Nanobody variants against a bacterial DUF2096 protein

The target is a bacterial DUF2096 domain-containing protein, possibly a single domain of it.

Target sequence: MTTTEKKSSYELLEKYGACWTVLTAMEVDLMKKGVLIPTAILKELEVAHIKISSGCFSTCETHCSLSKIEGGLISIATKYGDDYLEHWYELLGQAMQGKVDLEKISNIPLLKPVETSCSFLECVC

Starting nanobody: EVQLVESGGGLVQPGGSLTLSCAASGFPMFFFASAWYRQAPGKKRELVAGITPDGRTEYMDSVKGRFTISRDNAKNSVYLQMNSLRAEDTAVYYCARNDGYRVRPDRVDHWGQGTLVTVSS

The predicted pose of the binder on its target:
């Protein structure tokens, strides 16, 4: 893997870390509303955390985990209306653009990937 | 780098069918609204079909019942199934990403290069 490919993979994982933080804040907000979050979603949040923080998993594997988390949370969140969904998706878009202000979202620390020699090439699941 | 790559355009007879594909890279499509637009010669680009992250779809009136937009999150791709094609469907078709949840023509932040669909005898 070239230095450029490692840098590109790390940069995408860093954005995925911001997205993970936003999704975790959304999950916490749903719990505050009294929603029971299925164990499968909570486990996938933990799996995504490991994949991002270790830096040794491919961006494709992280993409798949984020897709499962997003799908699960959205199926629950649709009952709270389009403005609620728009709020969280605007934050996810900002996270992908490196513009998210995590202090305004929650007390959840930004998840950052570890720079490592075992980075994988980008792929799509 | 964000990229949208359309494929599947071509020449087709009236009444025929065609599937357009849009492969995304550099971002997860399921976080953004996506849409297909088309532009015929001498006309303004117009929204054909859109899909929100939660899977809601919308269509322009002239294509309802003939076209179906769908998304495959695992493949990071969006599709347009076009059935019962008419000469008026001839256009360059563009895949588009909105900057957020809603399909809004004024909030498209990335376009593909387009794929030509020609409906002709």

The site is almost entirely helical. It combines nonpolar target residues, including I74, Y89, L92 and M96, with an acidic stretch formed by D82, D83, E86 and E90. The nanobody meets it with all three CDR loops and a little framework. Numbering runs sequentially along each chain, not by an antibody scheme, and every substitution is in the binder. All structures and outcomes here are predicted, and none has been measured.

1. The first mutant combines D54N in CDR2 with D99Y in CDR3. D54 rests against target I74 and L85, while D99 sits near the like-charged target E90. The pair is computed to be favorable and becomes the best design so far. N54 keeps the I74 contact and hydrogen-bonds to target T78. Y99 lies against target E90 and G93 and hydrogen-bonds to the E90 backbone, while binder F31 gains target L23, L66 and M96. Removing negative charge near an acidic surface probably helps, though neither substitution can be credited alone.

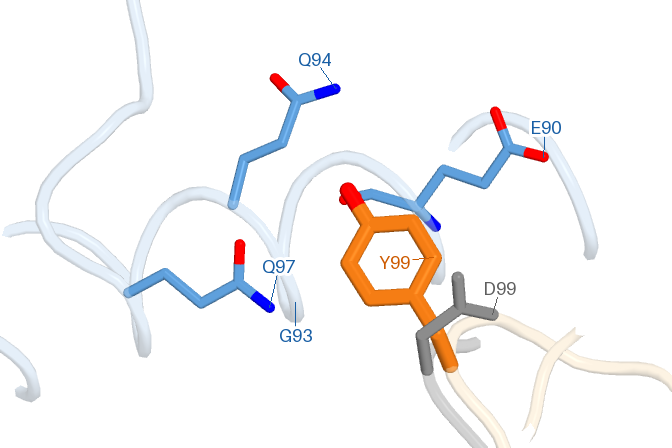
D99Y with target E90, G93, Q94 and Q97, showing the old side chain in gray, the new one in orange and target residues in blue. Each close-up shows one of several predicted models, with close polar atoms joined by dashes; the text follows the consensus of the predictions, so the two can differ.

2. T52K replaces a CDR2 threonine that has no lasting contact with the target. Computed binding is essentially unchanged, so T52 stays. K52 forms a salt bridge with target D82, but binder N54 loses its hydrogen bond to target T78 and binder Y99 its packing against target E90. The gain and losses may cancel.

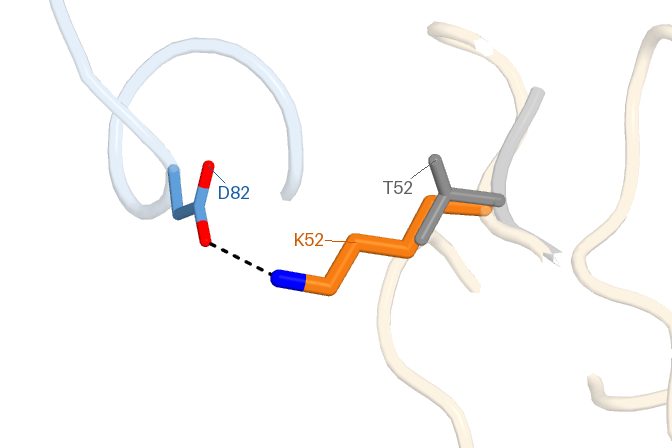
T52K beside target D82.

3. G26M adds a side chain in CDR1 where glycine only grazes target L12 and M96. The result is a large predicted loss. M26 finds no stable partner. Binder F27 and P28 gain contacts, but binder F31, F32 and N73 lose theirs with target L23, G93 and H63, respectively. The loop may depend on glycine's small size or backbone freedom.

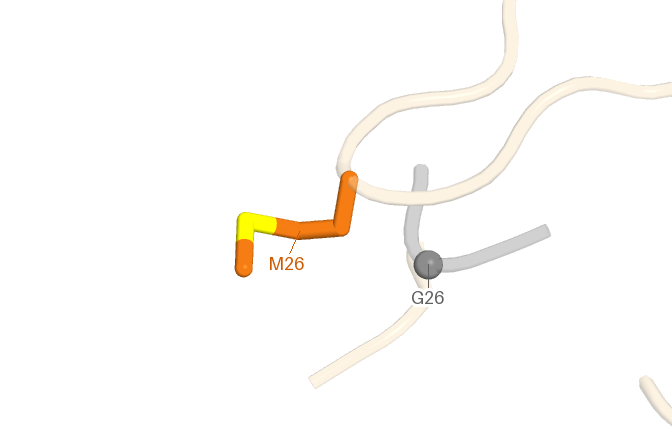
G26M, with no target residue near enough to draw.

4. N54L makes a polar CDR2 residue nonpolar. The asparagine touches target I74 and hydrogen-bonds to T78. Computed binding goes down sharply. The mutant cannot be placed reliably on the target, so its contacts are unknown. Leucine cannot make that hydrogen bond, but mutant 2 also lacks it, so poor fit may contribute.

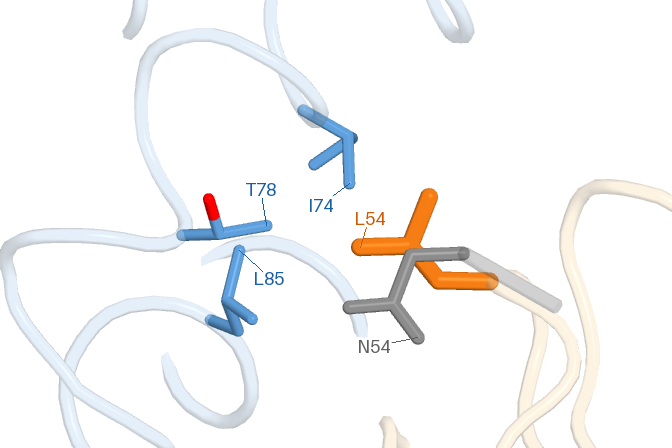
N54L with target I74, T78 and L85.

5. G26D puts an acid in place of the glycine that skims target L12 and M96. This mutant is inferior by the score. D26 only brushes L12. Binder P28 trades target M96 for H63, binder F27 picks up M96, and binder F31 loses target L23 and L66. As with methionine, a side chain here seems to shift CDR1.

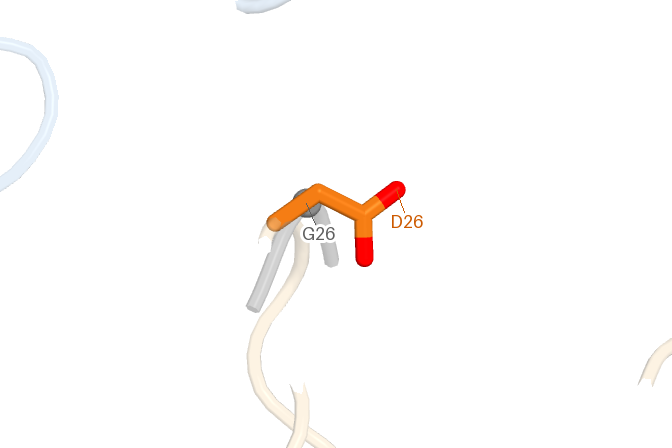
G26D, with no target residue within drawing range.

6. F27L removes a CDR1 ring that makes only glancing contact with target M96. It is computed to be strongly unfavorable. L27 has no persistent target contact, binder P28 loses target Y16, and binder F30 loses target L66 and E70. The phenylalanine probably supports the loop so that its neighbors can reach the target.

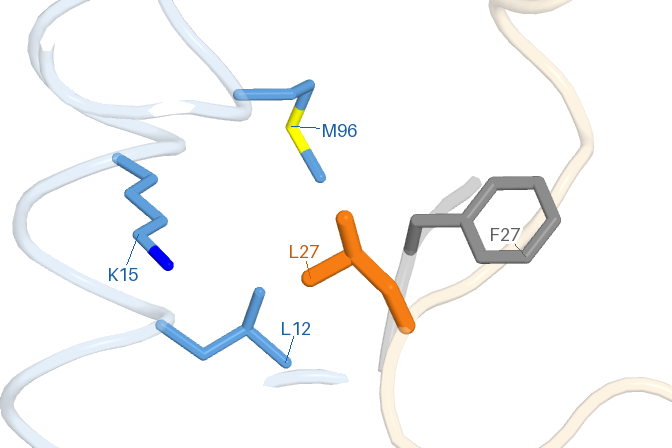
F27L with target L12, K15 and M96.

7. G26I in CDR1 comes together with P53L in CDR2. G26 lightly touches target L12 and M96, and P53 sits against target Y89. A large predicted loss follows, and mutant 1 remains the best design so far. No dependable bound arrangement emerges. The earlier results at position 26 make isoleucine suspect, but losing the rigid proline could also matter.

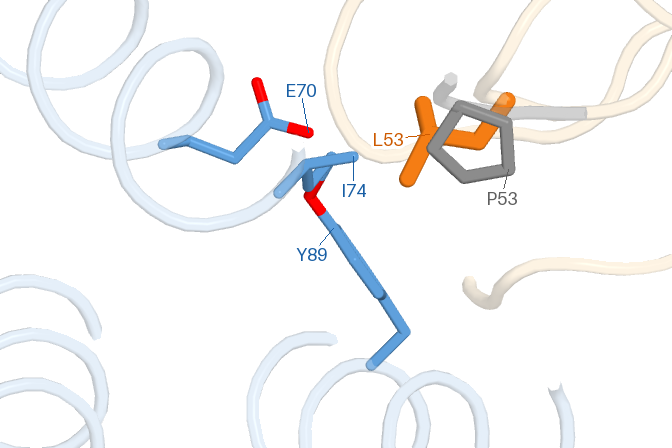
P53L with target E70, I74 and Y89.

8. M29V shortens a CDR1 residue that does not consistently reach the target. Computed binding goes up, and the substitution is carried forward. V29 does not engage the target either, and the only change is that binder Y99 loses its packing against target E90. The contacts do not explain the gain. A compact, beta-branched side chain may suit the loop's own structure.

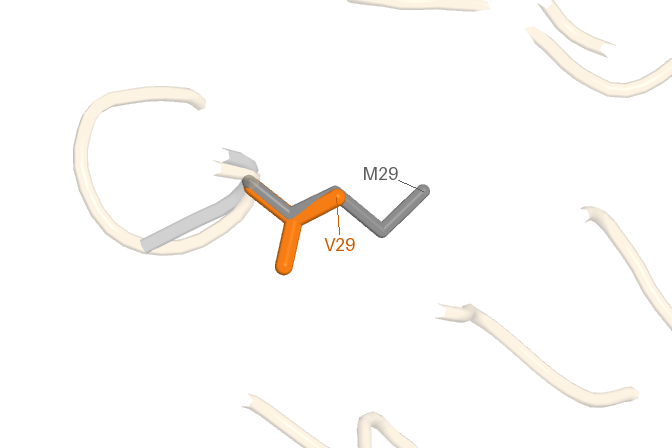
M29V, with no target residue close enough to show.

9. G100Y places a large ring in CDR3, where glycine just brushes target E86, Y89 and E90. The mutant is far inferior by the score. Its placement on the target is too uncertain to give contacts. Plausibly, glycine lets the loop approach the helix closely, leaving no room for tyrosine.

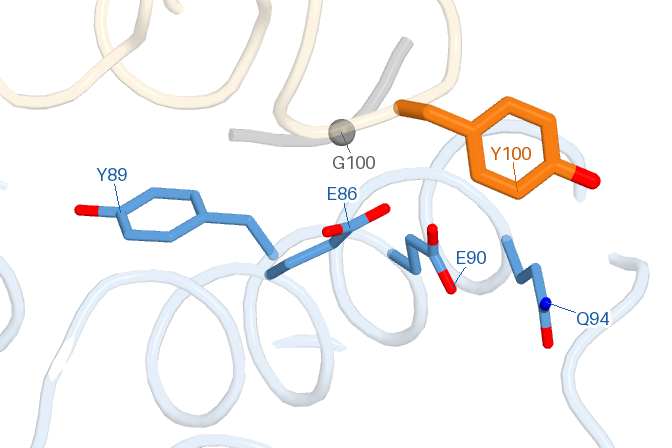
G100Y with target E86, Y89, E90 and Q94.

10. F30L alters a CDR1 residue whose ring lies across target H63, L66, S67 and E70. Computed binding falls steeply. L30 retains only E70. Although binder P28 gains target H63, framework N73 loses its backbone hydrogen bond to that histidine, and binder F31 loses target L23. Leucine is hydrophobic but appears too small to cover this patch.

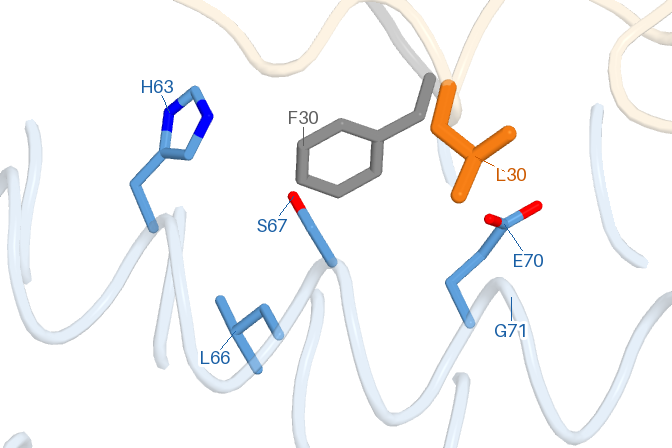
F30L with target H63, L66, S67, E70 and G71.

11. F32H changes the CDR1 ring that rests on target G93 and M96. The predicted loss is large. H32 keeps only a faint contact with G93, and binder N54 loses its hydrogen bond to target T78. A glycine in a helix leaves a flat surface, which likely suits phenylalanine better than the smaller, more polar histidine.

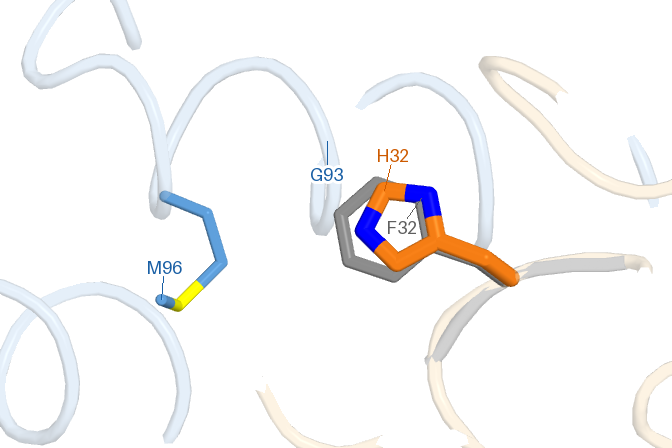
F32H with target G93 and M96.

12. T52K is now made in the design carrying V29, where T52 still has no regular target partner. It is computed to be favorable and joins the best design so far. K52 forms a salt bridge with target D82, while binder R56 loses its own bridge to D82 and binder N54 its hydrogen bond to target T78. The contacts do not clearly explain the difference from mutant 2, but the lysine's value seems to depend on the surrounding sequence.

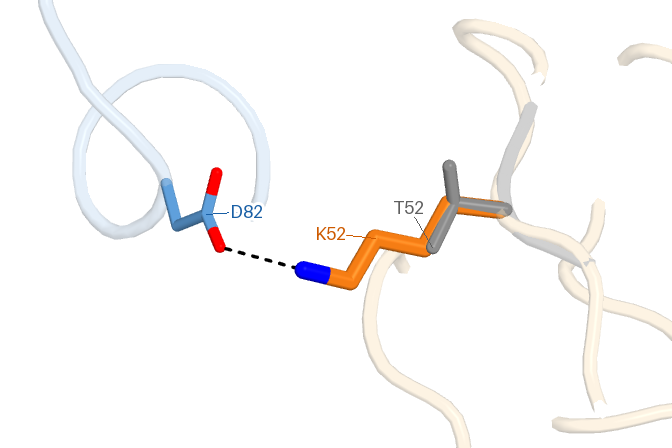
T52K and target D82.

13. V29L in CDR1 is paired with P105E in CDR3. Neither old residue holds a contact with the target. Together they are computed to be strongly unfavorable. The new residues do not engage the target either, and framework N76 loses target H63. Altered loop shape or added negative charge could be responsible, but the two substitutions cannot be separated.

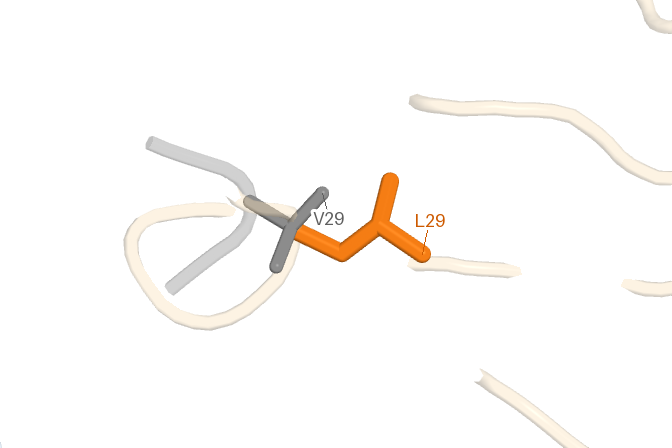
V29L, with no target residue near enough to appear.

14. Y99F removes the hydroxyl from a CDR3 tyrosine that hydrogen-bonds to the backbone of target E90 and now touches G93 and Q97. The mutant is superior by the score and is carried forward. F99 gives up the hydrogen bond and lies against all three residues. Ring packing appears to matter more here than the hydroxyl, whose bond may not repay the cost of shedding water.

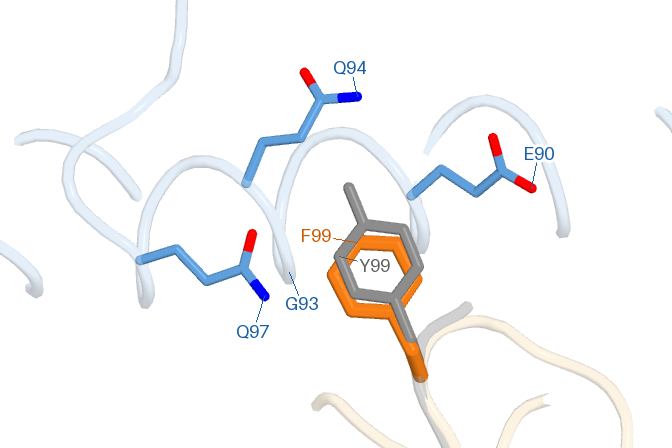
Y99F with target E90, G93, Q94 and Q97.

15. G26F introduces an aromatic ring where the CDR1 glycine grazes target L12 and M96. Computed binding goes down markedly. F26 touches the same residues just as lightly, so the contacts do not account for the loss. A need for glycine in the loop backbone would fit this and the earlier results at this position.

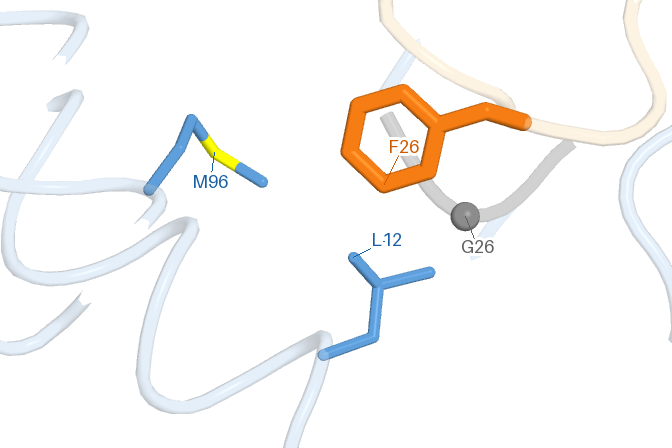
G26F with target L12 and M96.

16. F30T and N54Q change CDR1 and CDR2 together. F30 covers target H63, L66, S67 and E70, and N54 touches target I74. The outcome is a predicted loss. T30 offers only a hydrogen bond to E70, while Q54 keeps I74. Binder P28 gains target H63 and binder R56 regains target D82, but binder F31 loses target L23 and M96, and framework N73 its bond to H63. The missing ring is the likelier cause, given F30L, though Q54 is not tested alone.

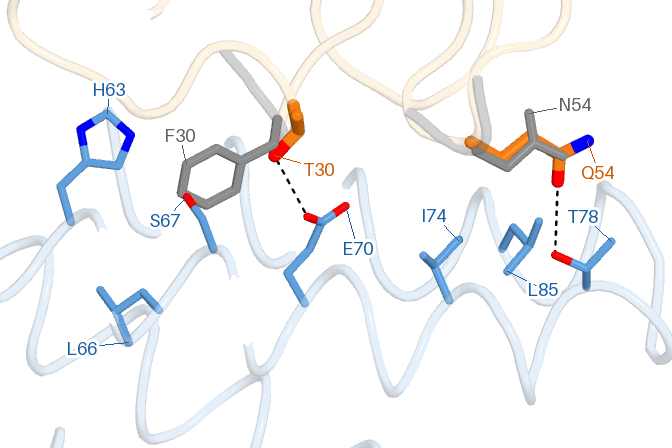
F30T and N54Q with target H63, L66, S67, E70, I74, T78 and L85.

17. G26Y and F27L alter adjacent CDR1 residues. Both old residues skim target M96, and G26 also skims target L12. The pair is far inferior by the score and is not kept. Those light contacts persist, but binder F31, N76 and F99 lose target L23, H63 and E90, respectively. Either substitution could distort the loop, judging by the single mutants at these positions.

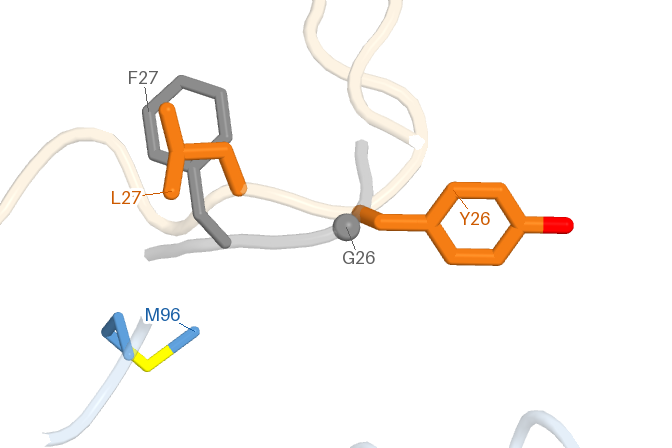
G26Y and F27L beside target M96.

The best design overall is mutant 14, which carries M29V, T52K, D54N and D99F relative to the start. It shows a large predicted gain over the starting nanobody, and its interface is modelled with confidence.

Final nanobody: EVQLVESGGGLVQPGGSLTLSCAASGFPVFFFASAWYRQAPGKKRELVAGIKPNGRTEYMDSVKGRFTISRDNAKNSVYLQMNSLRAEDTAVYYCARNFGYRVRPDRVDHWGQGTLVTVSS

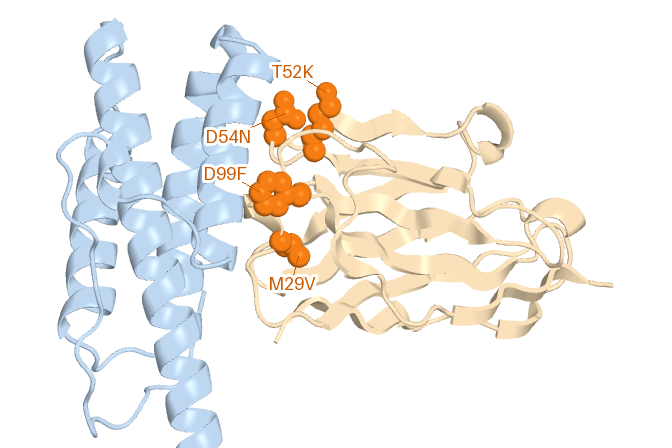
The final complex, with the target in pale blue, the binder in pale orange and the side chains that differ from the start as orange spheres.

Against this target, the predictions favor an aromatic CDR1. Binder F30 covers target H63, L66, S67 and E70, binder F31 reaches a largely nonpolar patch including target L23, L92 and M96, and binder F32 lies over target G93 and M96. Binder P28 adds contacts with target Y16 and M96. Binder G26, F27 and V29 are preferred despite little or no contact, probably because they shape the loop.

Along the acidic helix, the predictions favor rings and positive charge, with phenylalanine at binder position 99 and, in the V29 background, lysine at 52 facing target D82. Binder P53 and Y101 rest against target Y89, binder R102 pairs with target D83 and E86, and binder R107 with target E90, although none of these four is varied alone. Beside target I74, the favored design has a small, neutral, polar asparagine at binder position 54.

The predictions argue against adding side chains at binder G26 or G100, replacing phenylalanine at 27, 30 or 32 with smaller residues, or putting leucine at 54. Acidic side chains facing the target's acidic stretch are probably also best avoided.